Scientist: How does a binder grip a surface crowded with carboxylates, which are costly to strip of water, and offering only scattered nonpolar side chains? That is the problem at this site on a YolD-like family protein from Paenibacillus macquariensis. The binder is a nanobody, and both chains are numbered sequentially, with no antibody scheme.

Target: MNAVPKPSGKKSTVSRPKRDDFELEELAEKIGEAKESSKRLRFVVWRNNDLIEGIVTELEPATQRVHIQTRDNGLLKILFIDILRADNIE

Starting nanobody: QVQLQESGGGLVQAGGSLRLSCAASGGTFSKLTMGWFRQAPGKEREFVAASGRTGLVTYYADSVRGRFTISRDNAKNTVYLEMNSLKPEDTAVYYCAASTLRLSRDFKPGSVDFWGQGTQVTVSS

Computed backbone of the complex, before any changes:
């Protein structure tokens, strides 16, 4: 006799990838170092299929936003938690 | 040589709010991990909240999560602790703390390089 499965209360949906606090701190420090050196980074942003490339111009801790000056798309203000990865551009 | 000076402590009713400030001088504030600890009479100094150097990553003790917010303003060399929904159990001397070490989940008194002198917070019922 198989019981009808209860709904889990959780649907399979697109959610932000989980990162532990150490991974987030490493990302934050890399972004901070890039700002100090005006180094261009390539960003992977949750729910954004396009890679974002630019220079970090400001960190806004009160709103948790990273300001990225791009060549083509102006200044972007992106929630830190939505940044999944930041890569060096060679 | 970093010097830390707290302000904003005082007496407040339970359920009330208070904002602590900690001004830093004598160093490069943007290179410091900042945090708050507290100590009630007869107890050991305990962690309250911490902010990484950028302000983008923060940690809280379970007892204050959702009620307290740490923030920092690197242009003013100041770290803040916004305390809401205060309880009598929050009564303590609150200490500003700074470390040259990278923020970690295990931020503890032994990781602190510079302490403030403390500010009293008293929450009455």

Colleague: All the structures and binding outcomes here are computed, not measured. Each design makes substitutions in the parent, the best nanobody so far.

Scientist: G52, in the binder's CDR2 loop, only grazes target E25. Would one expect G52R to bind less well than the parent?

Colleague: Yes, weaker binding is predicted. The arginine forms a salt bridge with target E25, but binder Y59 trades its hydrogen bond to the target's D21 backbone for one to E25. Making room may cost more than the charge pair repays.

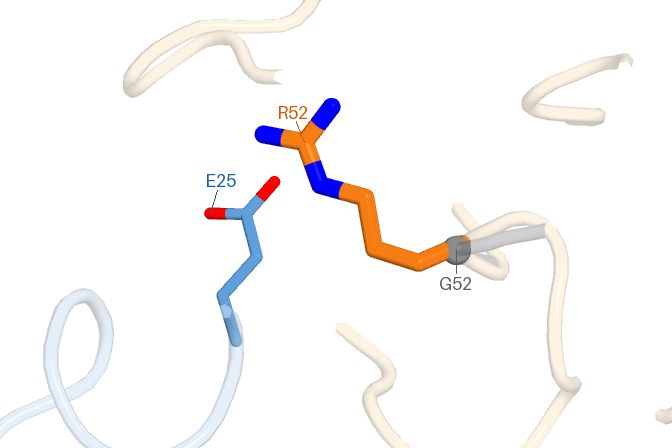
G52R beside target E25, with the old side chain gray, the new one orange and target residues blue. The close-ups each come from a single predicted structure, whose polar contacts are dashed; the description keeps to bonds found in a majority of the models.

Scientist: Binder Y59 packs against and hydrogen-bonds to target D21, while R102 and L103 in CDR3 meet target E29 and E25, respectively. Would Y59N, R102W and L103V together change binding?

Colleague: Yes, it is predicted to weaken. The tryptophan lies against target E25 and E29, but N59 and V103 make no lasting contact. The smaller side chains or the lost positive charge could be responsible.

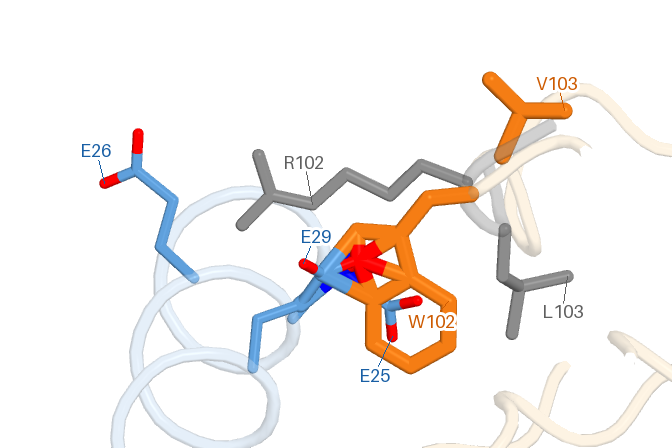
R102W and L103V near target E25, E26 and E29.

Scientist: Binder T54 touches target L59, and L56 sits among target A28, L59, Q64 and F80. Your verdict on T54Y with L56Y: tighter, looser or the same?

Colleague: Much tighter, by prediction, and this becomes the parent. Y54 spans target E29, G32, E36 and L59, hydrogen-bonding to E36. Y56 keeps the leucine's partners and adds target E60, P61, R65 and V66. It hydrogen-bonds to the E60 and R65 backbones, while its own backbone bonds to Q64. The tyrosines plausibly cover nonpolar surface while satisfying polar groups, though their contributions aren't separated here.

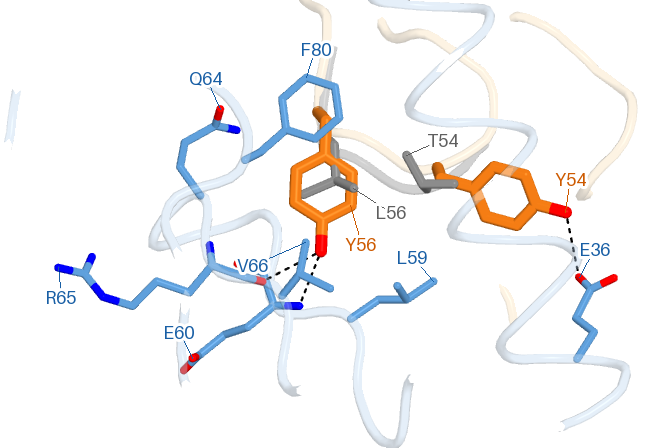
T54Y and L56Y among target E36, L59, E60, Q64, R65, V66 and F80.

Scientist: Binder V57 now rests on target L24, E25 and F80. Were the binder to carry V57Y, how would it fare?

Colleague: Likely worse than the parent. The modelled tyrosine keeps only target E25, which suggests the ring is too large for the nonpolar spot by L24 and F80.

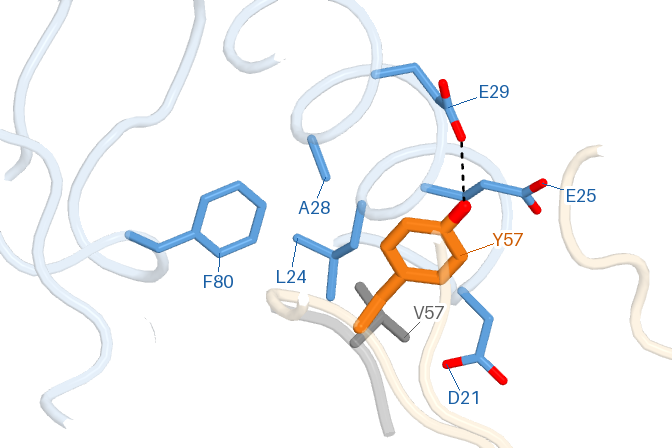
V57Y with target L24, E25, F80 and their neighbours.

Scientist: Binder Y54 reaches from target E29 to E36 and L59, and binder Y59 leans on target D21. How would you characterise Y54E with Y59D?

Colleague: Neutral: predicted binding is about the same, and the parent stays. E54 touches target A28, D59 has no stable partner, and new contacts appear elsewhere, including binder N74 against target P61. These may compensate, so neither tyrosine looks indispensable.

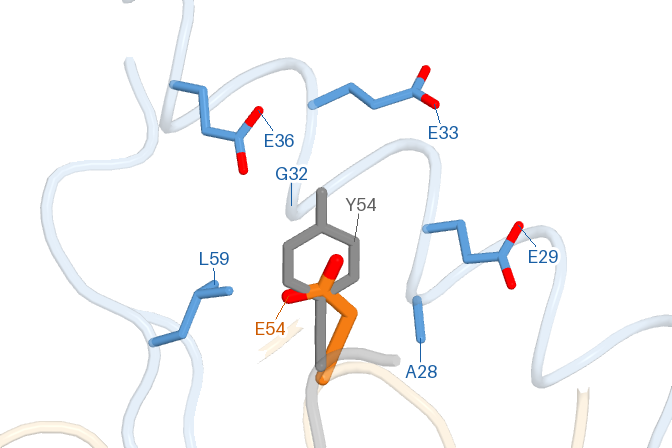
Y54E near target A28, E29, G32, E33, E36 and L59.

Scientist: Binder G55 skims target P61 and Q64, and V57 has its seat by target L24, E25 and F80. Should I worry about G55D with V57T?

Colleague: Yes, binding is predicted to worsen sharply. D55 meets target P61 and bonds through its backbone to Q64, and T57 hydrogen-bonds to target E25. However, binder Y56 loses target A28, and binder R53 loses its backbone bond to E25. Replacing glycine may strain the loop, and an added acid may suit this surface poorly.

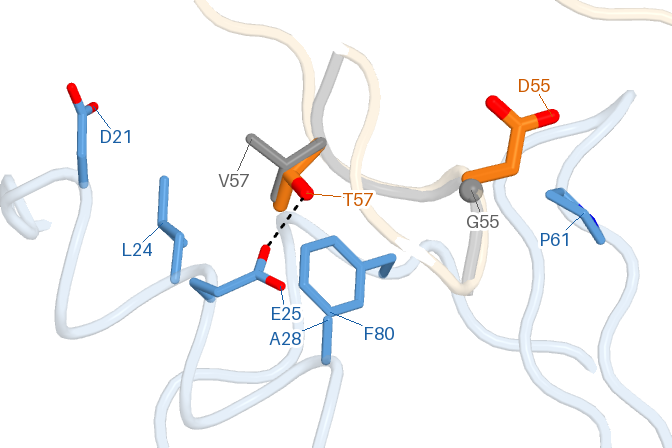
G55D and V57T with target D21, L24, E25, A28, P61 and F80.

Scientist: Suppose V57T comes with Y54T and Y56L, removing the tyrosines that bond to target E36, E60 and R65. Is weaker binding expected?

Colleague: Yes, weaker binding is predicted. Those hydrogen bonds vanish, T54 touches only target L59, and L56 covers less of the strands. The bond from T57 to target E25 apparently cannot make up the difference.

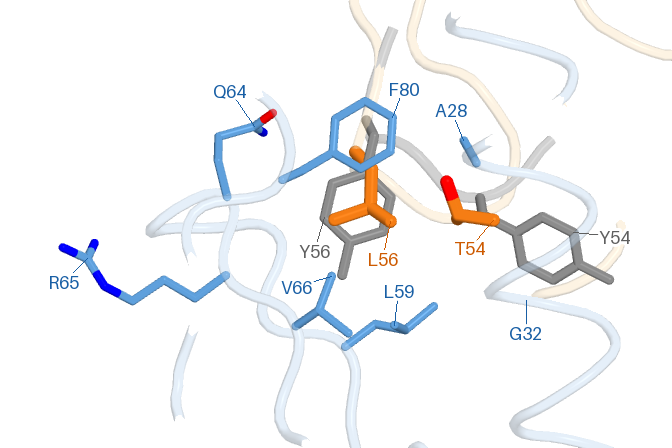
Y54T and Y56L near target A28, G32, L59, Q64, V66 and F80.

Scientist: Y56F removes just the hydroxyl from the residue bonded to the target's E60 and R65 backbones. Would that bind any differently?

Colleague: Yes, more weakly in the prediction. Phenylalanine retains most of the packing but loses target E60 and P61, along with the hydrogen bonds at this position. As a lone substitution, it suggests that the hydroxyl itself matters.

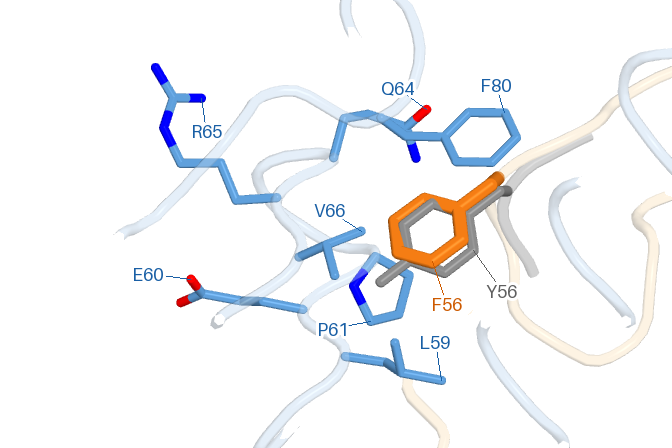
Y56F among target L59, E60, P61, Q64, R65, V66 and F80.

Scientist: Binder Y54 lies along the target's helix, G55 near target P61, and Y56 against the strands. Tighter, looser or the same with Y54E, G55Y and Y56N?

Colleague: Far looser, as computed. No reliable bound arrangement emerges, so contacts cannot explain it. Losing both the glycine and the ring at 56 is a plausible cause.

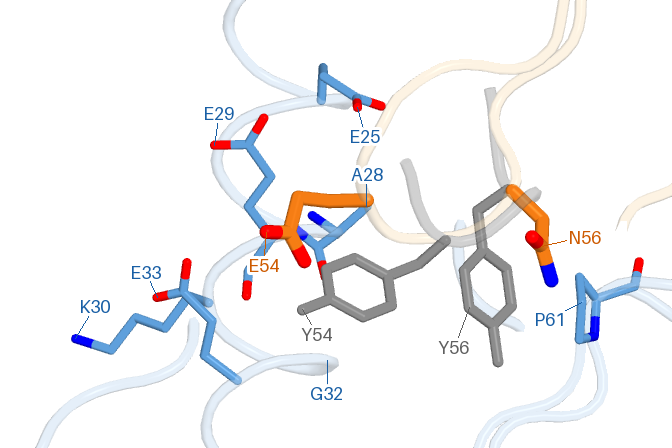
Y54E and Y56N laid onto the parent's pose, near target E25, A28, E29, G32 and P61.

Scientist: Binder R53 forms a salt bridge with target E29, Y56 packs by target L59 and F80, and binder Y59 touches target D21. How would a design with R53F, Y56G and Y59F fare?

Colleague: Likely far worse than the parent. Its modelled placement is too uncertain to read, though removing a charge and a large packed side chain could each hurt.

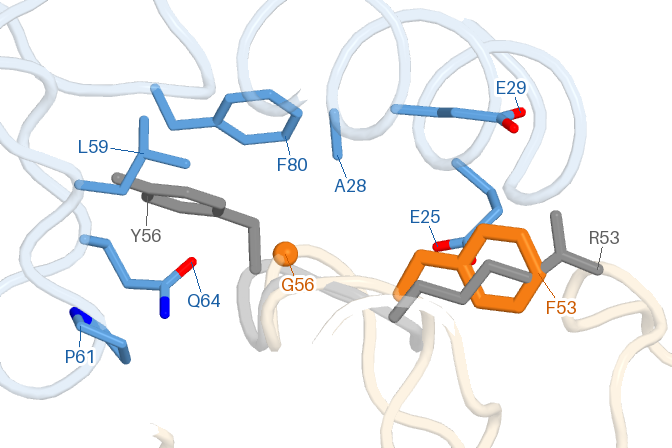
R53F and Y56G with target E25, A28, E29, L59, Q64 and F80.

Scientist: Besides pairing with target E29, binder R53 bonds through its backbone to target E25. What is the effect of R53K alone?

Colleague: Favourable: predicted binding improves, making this the parent. Lysine keeps the same interactions, and binder R102 gains packing against target E26. The slimmer cation may let its neighbours settle, but the contacts explain little.

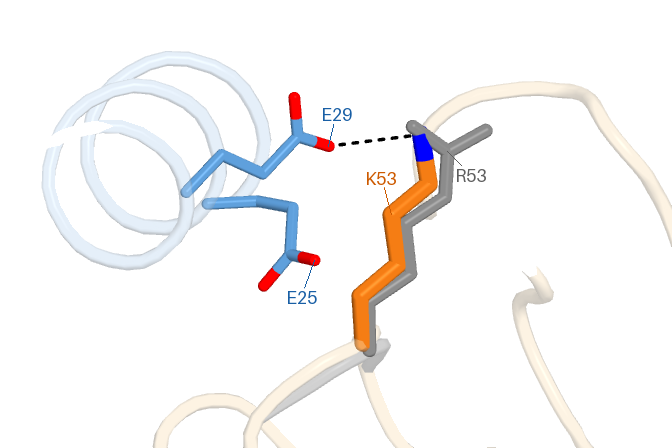
R53K beside target E25 and E29.

Scientist: Binder R102 now lies against target F22, E25 and E26, with salt bridges to E26 and E29. Should I be concerned about R102Y?

Colleague: Yes, binding is predicted to worsen. Tyrosine preserves the packing and hydrogen-bonds to target E29, but the salt bridges go, as does binder K53's backbone bond to target E25. This acidic patch seems to prefer a positive charge.

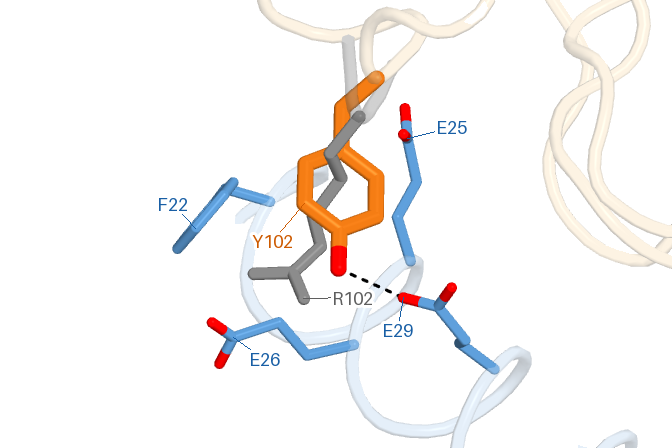
R102Y against target F22, E25, E26 and E29.

Scientist: Binder Y56 bonds to the target's strands, V57 touches target D21, L24 and E25, and binder Y59 hardly reaches D21. Would one expect Y56T, V57L and Y59F to bind less well?

Colleague: Yes, much weaker binding is expected. T56 bonds to the target's A28 backbone and still touches L59 and F80, but gives up the other strand contacts. L57 meets target L24, E25 and F80, F59 stays peripheral, and binder Y54 loses its bond to target E36. The shrunken residue at 56 is a likely contributor, though it isn't isolated.

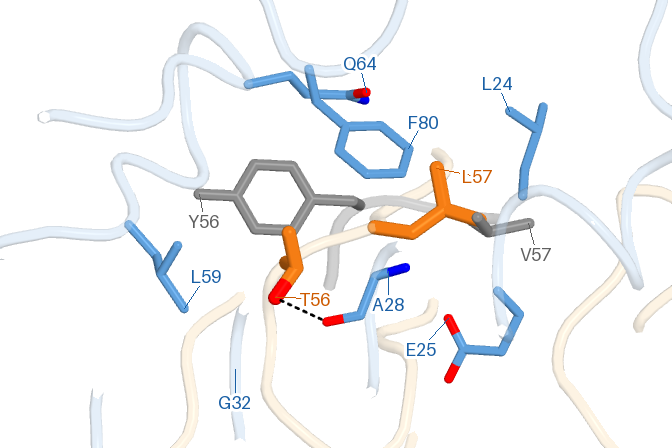
Y56T and V57L near target L24, E25, A28, L59, Q64 and F80.

Scientist: Binder S30 brushes target E36, Y56 covers the strands, and R102 pairs with target E26 and E29. Would S30R, Y56Q and R102V alter binding?

Colleague: Yes, it is predicted to be far weaker. R30 gains a salt bridge to target E36, but Q56 keeps only target L59, Q64 and F80, and V102 only target F22 and E25. The new charge pair probably cannot repay those losses.

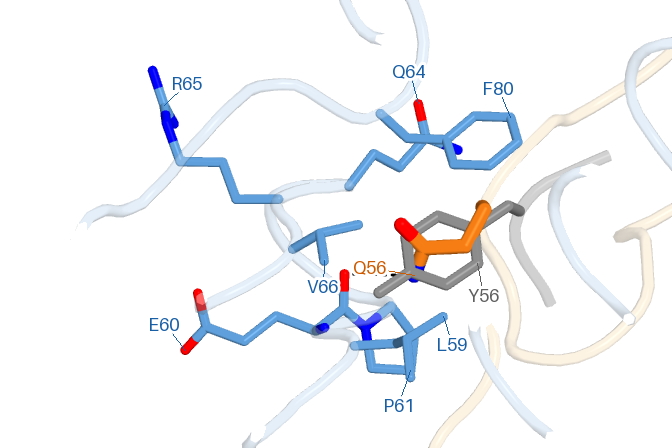
Y56Q among target L59, E60, P61, Q64, R65, V66 and F80.

Scientist: Binder Y54 hydrogen-bonds to target E36, and G55 lies at the edge of target P61 and Q64. Your verdict on Y54E with G55R?

Colleague: Much looser in the prediction, with no dependable pose to inspect. Y54E is tolerated alongside Y59D, so suspicion falls on G55R, although the backgrounds differ.

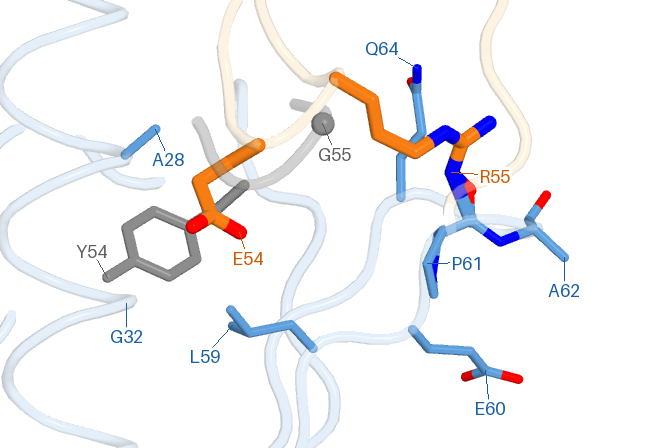
Y54E and G55R near target A28, G32, L59, P61 and Q64.

Scientist: Binder L103 rests on target E25, and Y56 bonds to target E60 and R65. How would the binder fare carrying Y56Q and L103V?

Colleague: Far worse than the parent, the prediction says. Q56 touches target A28, L59, Q64 and F80 without the tyrosine's hydrogen bonds, while V103 makes a backbone bond to target E25. Binder R102 is intact this time, which strengthens the case that flexible glutamine is a poor substitute for the ring.

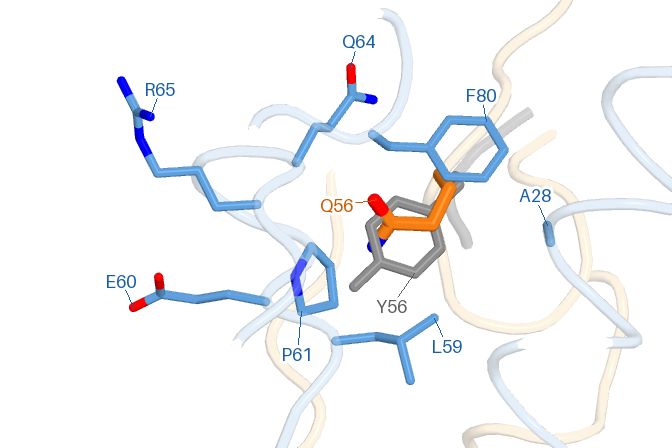
Y56Q with target A28, L59, E60, P61, Q64, R65 and F80.

Scientist: Binder G52 is just within reach of target E25, Y54 spans target E29 to E36, and V57 meets target D21, L24 and E25. Characterise G52K, Y54K and V57N together.

Colleague: Strongly unfavourable: predicted binding suffers, and no trustworthy pose shows why. As with G52R, adding positive charge is apparently not enough, even against an acidic site.

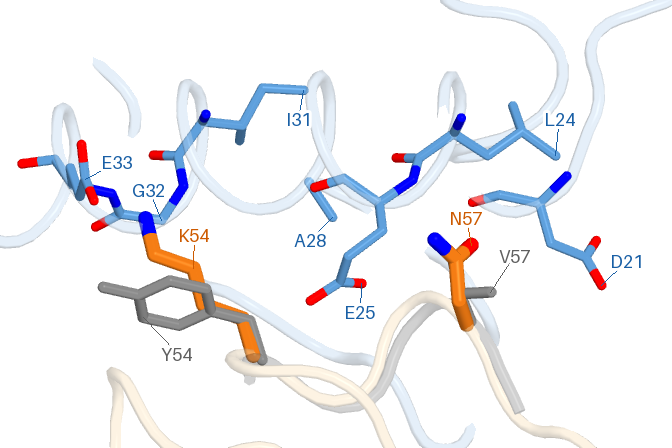
Y54K and V57N laid onto the parent's pose, near target D21, L24, E25, A28, G32 and E33.

Scientist: Binder L32 in CDR1 has no lasting target contact, while binder Y59 and S104 merely graze target D21 and F22, respectively. Should L32Y, Y59T and S104G worry me?

Colleague: No, they are predicted to enhance binding, and this becomes the parent. Y32 still has no steady partner, T59 brushes target D21, and G104 brushes D21 and F22. The contacts don't explain the gain. An effect on loop shape is possible, but no single substitution can take the credit.

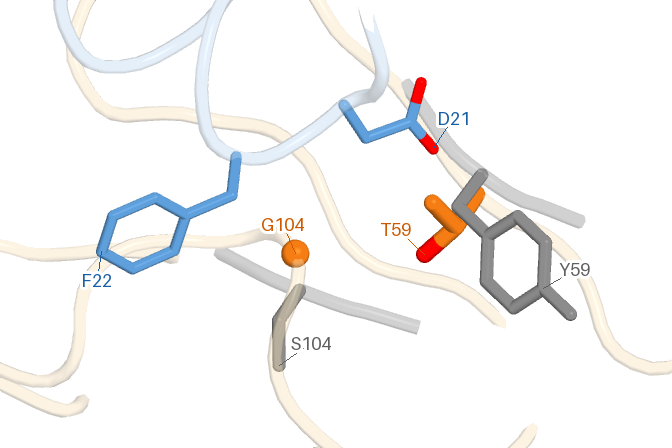
Y59T and S104G beside target D21 and F22.

Scientist: Binder G55 still only skims target P61 and Q64. Is G55N alone expected to bind less well than the parent?

Colleague: Yes, far weaker binding is predicted. Asparagine packs against target P61, and the parent's hydrogen bond from binder S30 to target E36 disappears. Such modest changes hardly account for the drop, so I infer that the loop needs glycine's small size or backbone freedom. That fits the designs with aspartate, tyrosine and arginine here too.

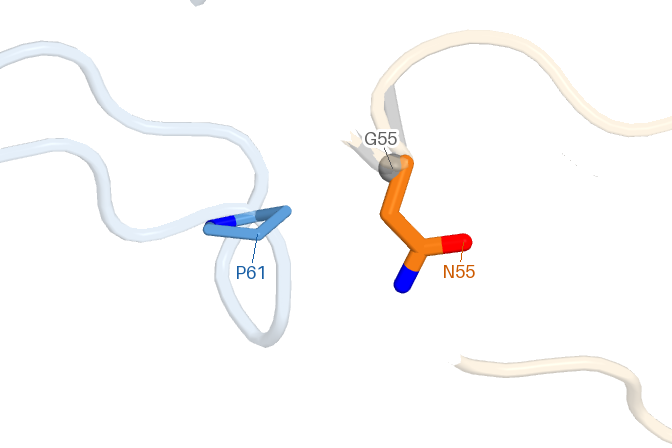
G55N beside target P61.

Scientist: Which design comes out best overall?

Colleague: The one carrying L32Y, R53K, T54Y, L56Y, Y59T and S104G. It is predicted to bind far better than the starting nanobody, with a confidently modelled interface.

Its sequence: QVQLQESGGGLVQAGGSLRLSCAASGGTFSKYTMGWFRQAPGKEREFVAASGKYGYVTTYADSVRGRFTISRDNAKNTVYLEMNSLKPEDTAVYYCAASTLRLGRDFKPGSVDFWGQGTQVTVSS

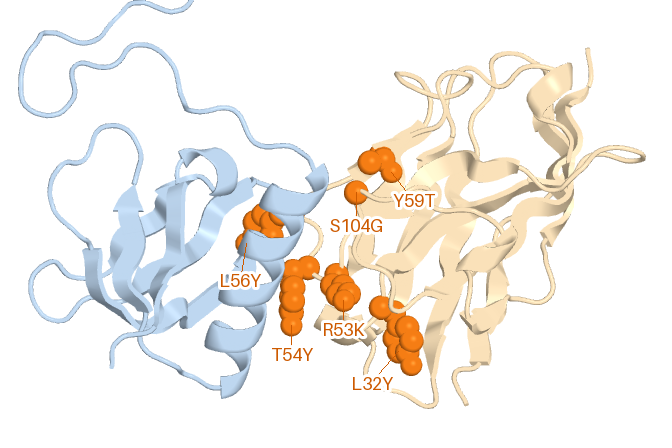
The whole final complex, with the target pale blue, the binder pale orange and the side chains that differ from the start as orange spheres.

Scientist: So what does this target want from a binder?

Colleague: The predictions favour a CDR2 built around tyrosine at 56, its ring against target A28, L59, V66 and F80 and its hydroxyl within reach of the strand backbone. They favour glycine at 55 and a compact nonpolar residue, valine, at 57 beside target L24 and F80. Tyrosine at 54 covers the helix and, like binder S30, bonds to target E36, though it appears more replaceable.

Positive charge is favoured where it pairs with particular acids: lysine at 53 with target E29, and arginine at 102 with target E26 and E29. Binder L103 and R105 add packing against target E25 and F22, respectively. The predictions argue against replacing G55, shrinking Y56 or removing its hydroxyl, putting bulk at 52 or 57, neutralising R102, and adding cations simply because the site is acidic.